The target is a MaoC-like domain-containing protein from Actinomycetes.

Target sequence: MTAHVGTTIPEWRVEVDPQAMKPFALLLRDPNPIHLDPEVVRELGLGDRVINQGPLNAGYVWEAVRRWLGDEALVTTLDLRFTSNAFAGESLTVGGQVDEVDESSGELRCSVWLRRDDGSDVLSGRASVAGGGL

Starting binder: SILREVMEMLMGKGDPRIDKILELVEEIKKDMSRDKIIKLNKMIRKVAEDPSSGFSENTKLRLFRFFAVILFLLQ

Co-folded model of the target and the binder:
């Protein structure tokens, strides 16, 4: 597949899975109870459902790239701004767009996002992508 | 180990493919290369999508996110 400036990353709809939060809290060594205990989330005034870990939110971007370009594609850099919390059970849309193509390496520089149905972002930023038959 | 415990939560205890995944992650931790990362990516997809696994769609998605998070942590 040949990507060019303006090529969109196919949108992929995801649901925040509360059953993933315990194993990924262990993997990430992140003991913050907002990922595990909805009463703590309530007490802190953040909502009433557990909050997804930031690296799991970033993981949706990686998986969108894999779905788009295949198993040989890699996200080589990731510069993200986390602007709001993603709550358990929430449906979000991951997407992006190619802004630049490095002609010497073929690396793609993309804008990326994870958005709610109301158009607000959970994260946005830039990713560099290499490989995958580029 | 923590990584084994995580894999068992995702795939079920005693899945023999867990050992293969863990071995490759340890190889990448010792000597990271693009080829090994691609190999891990392919291994996770093959395991997730193997019809004999009987994994639910939610389990497949958790395995893909596991790979993404591992790559985030290793880079």
């Amino acid at each position: 597949m040949t990507a060019h400036v303006g090529t969109t990353i196919p949108e992929w709809r995801v649901e925040v899975d509360p059953q993933a939060m315990k194993p990924f809290a262990l993997l990430l060594r992140d003991p913050n109870p907002i990922h595990l205990d909805p009463e703590v989330v309530r007490e802190l005034g953040l909502g009433d459902r557990v909050i997804n870990q930031g690296p799991l939110n970033a993981g949706y971007v990686w998986e969108a790239v894999r779905r788009w370009l295949g198993d040989e594609a890699l996200v080589t850099t990731l510069d993200l701004r986390f602007t709001s919390n993603a709550f358990a059970g929430e449906s979000l849309t991951v997407g992006g767009q190619v802004d630049e193509v490095d002609e010497s390496s073929g690396e793609l520089r993309c804008s990326v996002w994870l958005r709610r149905d109301d158009g607000s972002d959970v994260l946005s930023g830039r990713a560099s992508v290499a490989g995958g038959g580029l | 180990s923590i990584l084994r415990e995580v894999m068992e939560m995702l795939m079920g205890k005693g899945d023999p493919r867990i050992d293969k995944i863990l071995e490759l992650v340890e190889e990448i931790k010792k000597d990271m290369s693009r080829d090994k990362i691609i190999k891990l990516n392919k291994m996770i997809r093959k395991v997730a999508e193997d019809p004999s696994s009987g994994f639910s769609e939610n389990t497949k998605l958790r395995l893909f996110r596991f790979f993404a998070v591992i790559l985030f942590l290793l880079q």

All structures and binding effects described here are computational predictions, not laboratory measurements.

## Design 1

Problem: What do F66L and F72M, both in helix 4, do for the starting binder?

Solution: Predicted affinity rises sharply, making this design the incumbent on which further changes build. L66 keeps target F24 but releases L27, while M72 reaches target A58 as well as P55. These more flexible side chains may fit better than rings, though neither is tested alone.

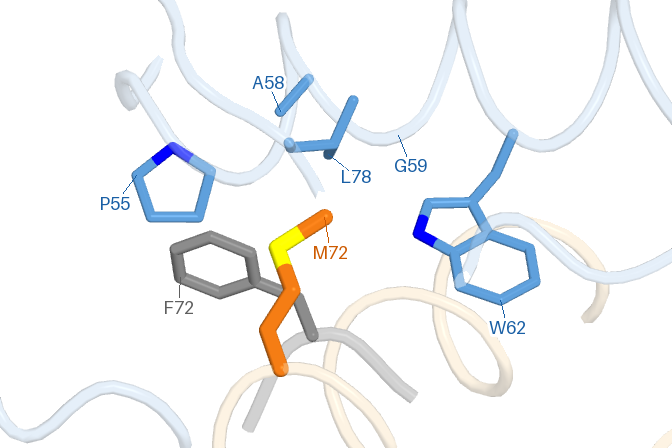
F72M beside target P55, A58 and W62, with the old side chain gray, the new orange and the target blue. Each close-up shows one of several predicted models, with close polar atoms joined by dashes; the text counts only contacts that most of the models share.

## Design 2

Problem: How does the binder fare with M9V and V69E?

Solution: It is far less likely to bind, by the model, and the incumbent stays. No reliable pose emerges. V69 rests against target F24, L27 and L28, where burying a charge is probably costly; shortening M9 may also sacrifice contact with target K22 and P23.

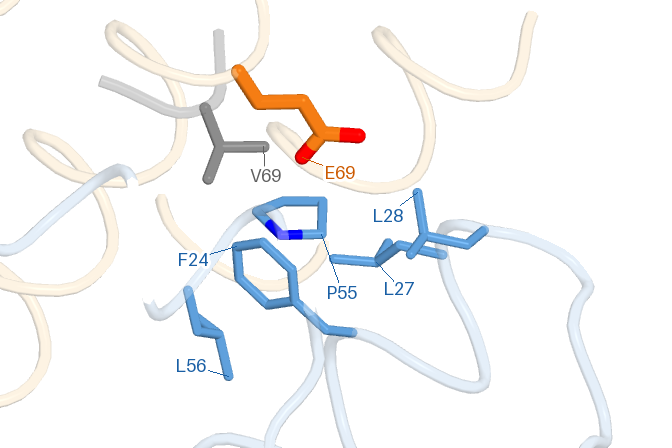
V69E among target F24, L27 and L28.

## Design 3

Problem: What follows from V6R and R45Y?

Solution: The pair is predicted to be very harmful and is dropped. The binder's placement becomes uncertain. Arginine plausibly suits V6's nonpolar site on target P23, L26 and L27 poorly, and tyrosine cannot reproduce R45's salt bridge to target E63.

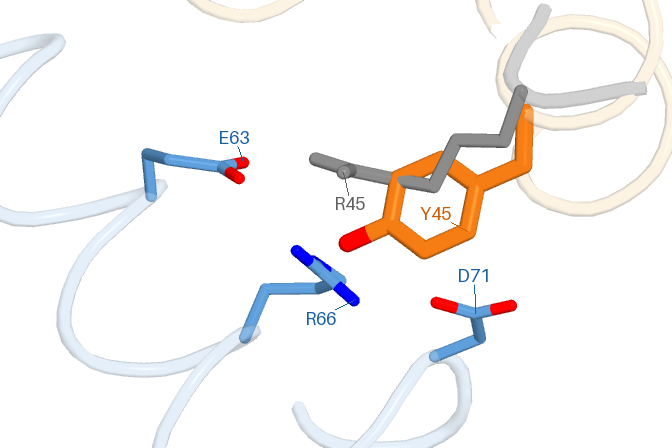
R45Y overlaid on the incumbent's pose, near target E63, R66 and D71.

## Design 4

Problem: What if I2L, R34F and R45E come together?

Solution: Predicted affinity falls steeply, with no dependable pose, so the incumbent stands. I2 touches target L26 and L27, while R34 and R45 pair with target E107 and E63. Removing both positive charges may be responsible.

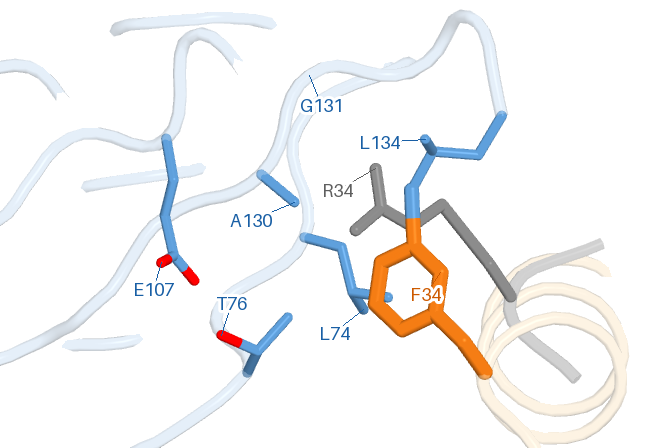
R34F near target L74 and E107.

## Design 5

Problem: How do I38H and F64R compare with the incumbent?

Solution: They are computed to be highly unfavorable and are discarded. The model cannot settle the binder's position. I38 lies against target E72 and L74, and F64 against target E63; polar replacements may disturb this packing.

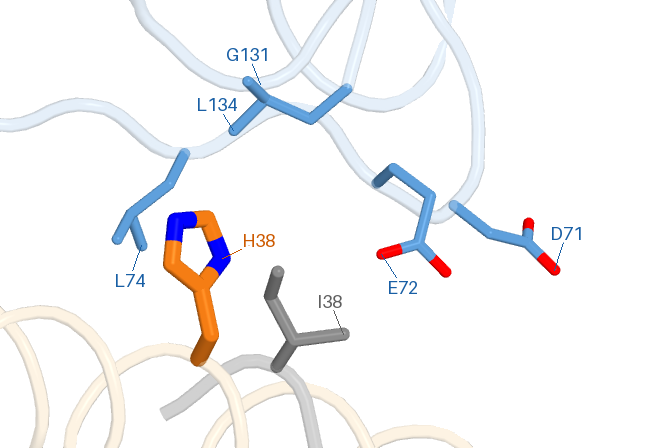
I38H beside target E72 and L74.

## Design 6

Problem: What comes of shortening two side chains with E5D and L71G?

Solution: This is expected to hurt, and neither change is kept. D5 loses a marginal contact with target L26, and G71 only grazes target W62. Glycine removes nonpolar surface and may also loosen helix 4.

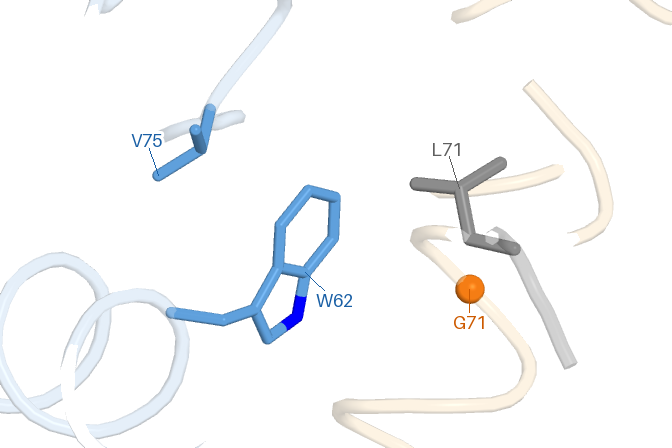
L71G near target W62 and V75.

## Design 7

Problem: What happens when R62Y and R65V replace two arginines in helix 4?

Solution: The pair is predicted to be helpful and gives a new incumbent. Both salt bridges to target D17 disappear, but Y62 lies against target D17, A20, F24 and Y60, hydrogen-bonding to the last. V65 nestles among target F24, L56, G59 and Y60, and binder N58 gains a hydrogen bond to target D17. Broader packing seems to compensate for the lost charges.

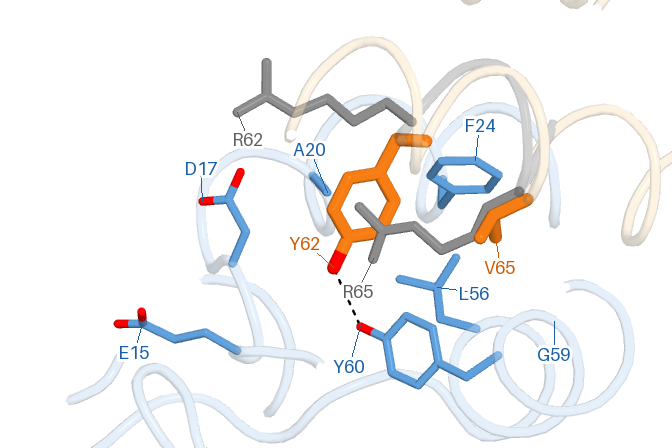
R62Y and R65V among target D17, F24, L56 and Y60.

## Design 8

Problem: Do the conservative changes N58Q, V65L and L73I matter?

Solution: Predicted affinity falls, so the incumbent remains. Q58 retains the hydrogen bond to target D17, but L65 loses target F24 and I73 loses target L28. Shape may matter here even when chemistry is preserved.

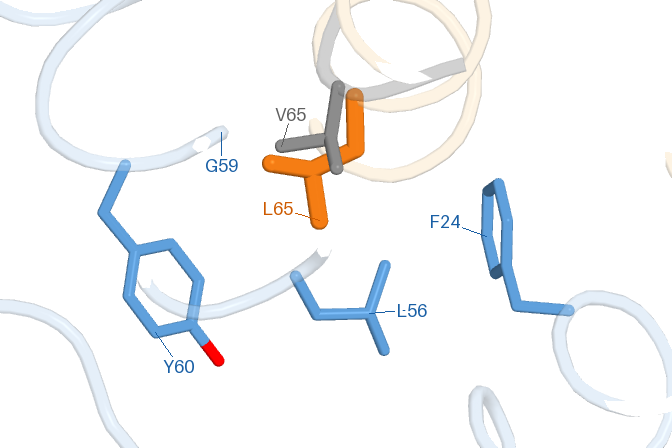
V65L beside target F24, L56, G59 and Y60.

## Design 9

Problem: What is the effect of E5V, F64A and L71I?

Solution: The combination is computed to be favorable and becomes the incumbent. V5 settles on target L26, which glutamate scarcely reached, and I71 retains target W62. A64 largely gives up contact with target E63 and R66, while binder F67 gains target W62. Better matching of nonpolar surfaces is plausible, but no single change can claim the gain.

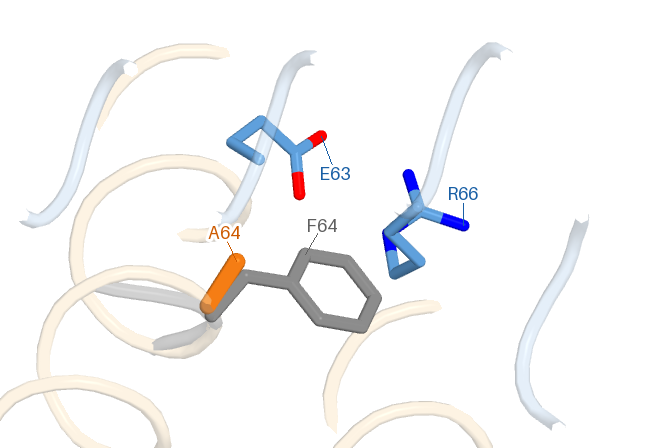
F64A near target E63 and R66.

## Design 10

Problem: Where do I37G, K42Y and V65T lead?

Solution: They are expected to hurt badly and are set aside. In helix 3, G37 hardly reaches target L74, and Y42 forfeits the salt bridge to target E72. T65 loses target G59 and Y60, and its hydroxyl probably suits the remaining nonpolar neighbors poorly.

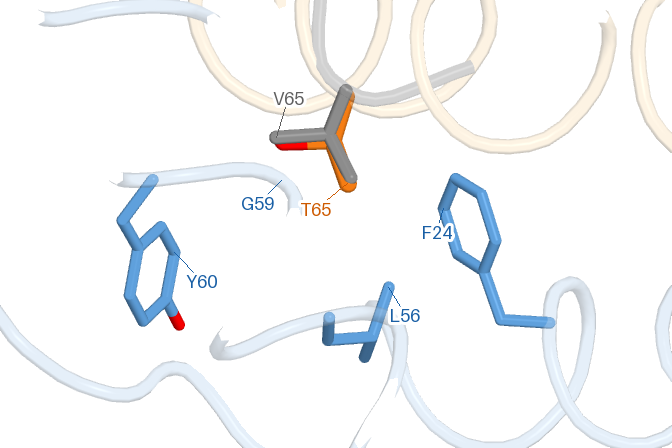
V65T among target F24, L56, G59 and Y60.

## Design 11

Problem: How does the binder respond to I38V, Y62R and L66R?

Solution: By the model it is much less likely to bind, and the incumbent holds. Both arginines form salt bridges with target D17, yet position 62 loses target F24 and Y60, and V38 loses target L74. R66 also brings charge against target F24, possibly costing more than the bridges return.

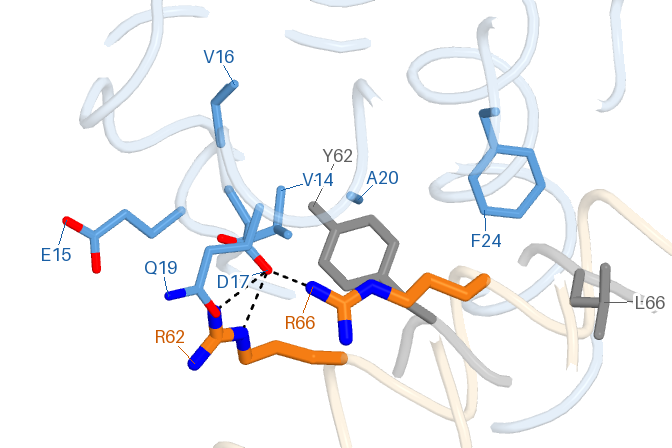
Y62R and L66R near target D17, A20 and F24.

## Design 12

Problem: What about Y62M, V65K and I71L?

Solution: A large fall in predicted affinity rules them out. M62 loses target D17 and Y60, while L71 still meets target W62. K65 hydrogen-bonds to target Y60 but carries a charge close to F24 and L56, a likely penalty.

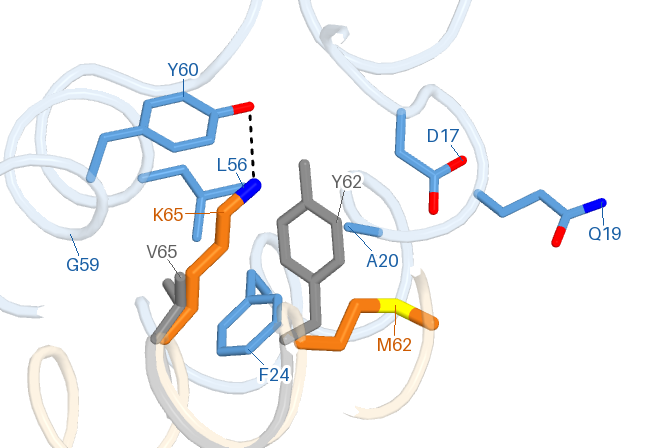
Y62M and V65K beside target A20, F24, L56 and Y60.

## Design 13

Problem: Do L10R and K42H alter the prediction?

Solution: They are predicted to be harmful and are not retained. R10 trades contact with target F24 for a salt bridge to D17 and a hydrogen bond to the Q19 backbone. H42 still touches target D71 and E72 but lacks lysine's salt bridge. The new polar contacts apparently fail to cover the losses.

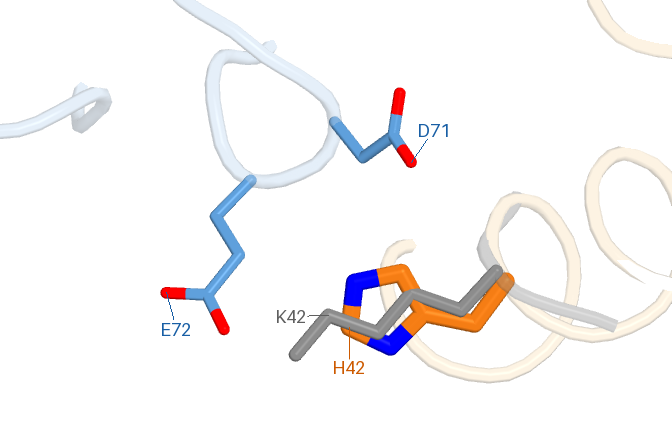
K42H beside target D71 and E72.

## Design 14

Problem: What results from pairing Y62I with A68F?

Solution: The design is computed to be unfavorable, leaving the incumbent in place. F68 extends beyond target W62 to A58, G59 and L78, whereas I62 loses target D17 and the hydrogen bond to Y60. Those losses may dominate, or the added ring may crowd the interface.

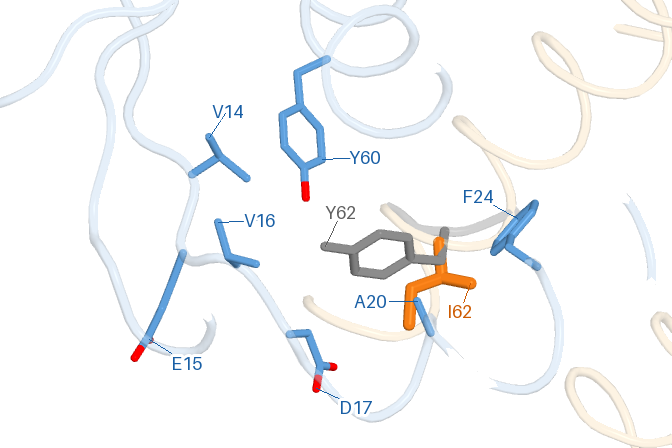
Y62I near target D17, A20, F24 and Y60.

## Design 15

Problem: What happens when two valines become aromatic through V6F and V69F?

Solution: Predicted affinity falls markedly, and both valines stay. F6 exchanges target L26 for F24, while F69 keeps valine's partners. The contacts alone do not explain so large a drop; the rings may be too bulky.

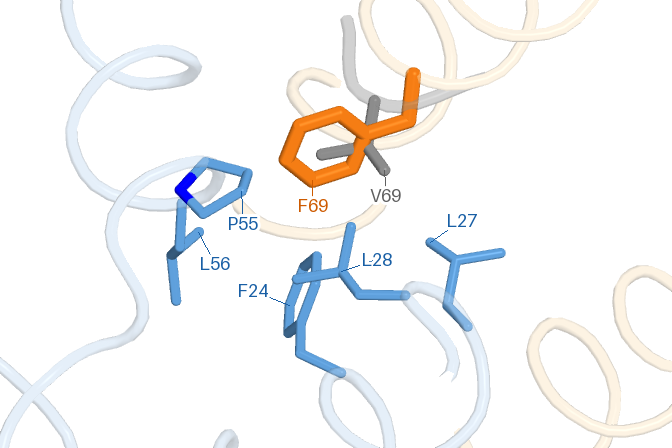
V69F among target F24, L27, L28 and P55.

## Design 16

Problem: How do Y62R and V65L behave as a pair?

Solution: They are predicted to be harmless, with no clear gain, so the incumbent continues. R62 gives up target F24 and Y60 for a salt bridge to D17 and a hydrogen bond to Q19. L65 keeps valine's partners. This suggests that the setbacks in designs 8 and 11 depend on the accompanying changes.

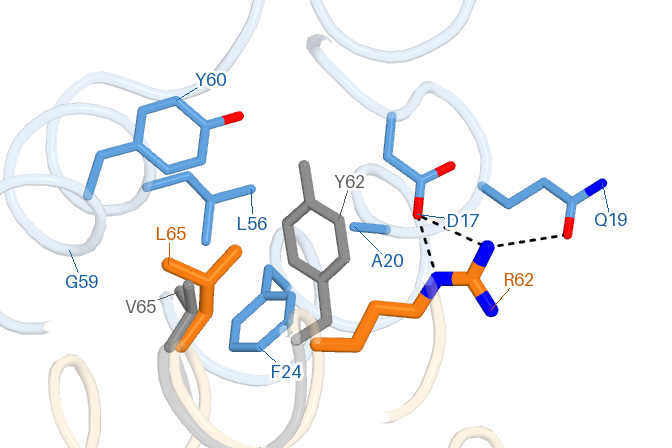
Y62R and V65L near target D17, Q19, F24 and Y60.

## Design 17

Problem: What do V5E, L63F and L73I do together?

Solution: They are expected to hurt severely and are rejected. E5 lets go of target L26, position 63 has no consistent target partner before or after, and I73 keeps target L27 and L28. Binder L10 and Y62 both lose target F24, hinting at a wider packing shift.

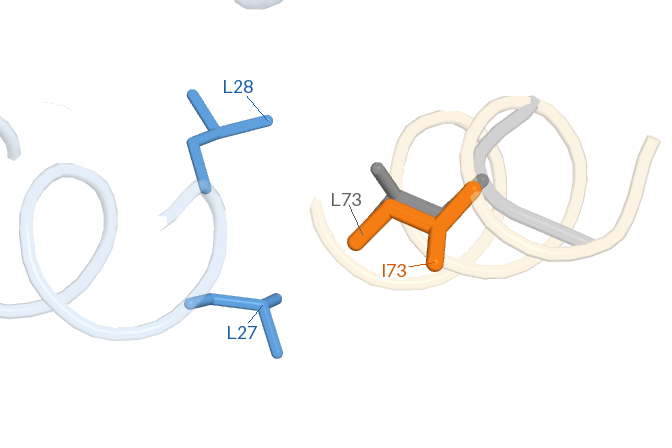
L73I beside target L27 and L28.

## The overall best

Design 9 ranks highest, with predicted affinity far above the start and a confidently modelled interface. It carries E5V, R62Y, F64A, R65V, F66L, L71I and F72M.

Final binder: SILRVVMEMLMGKGDPRIDKILELVEEIKKDMSRDKIIKLNKMIRKVAEDPSSGFSENTKLYLAVLFAVIIMLLQ

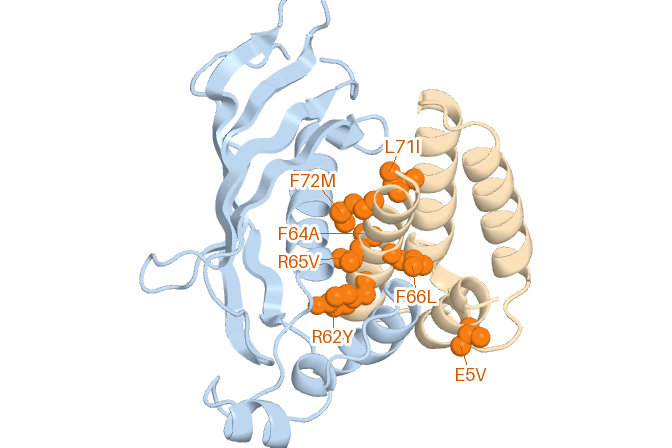
The final complex, with the target pale blue, the binder pale orange and side chains differing from the start as orange spheres.

## What this target wants

The predictions favor moderately sized nonpolar side chains on two binder helices. In helix 1, V5, V6, M9 and L10 cover the target stretch from K22 to L27. In helix 4, V65, L66, V69 and L73 cover the patch around target F24, L28 and L56, while I71 and M72 meet target W62.

Polar contacts complete the site. Binder Y62 combines packing with a hydrogen bond to target Y60, although arginine there does about as well when paired with L65. In helix 3, the favored design keeps I37 and I38 against target L74, and K42 paired with target E72.

The predictions argue against charge at binder positions 6, 66 and 69, rings at 6 and 69 together, polar residues at 65, and glycine at 37 or 71. Each caution is inferred from changes made in combination.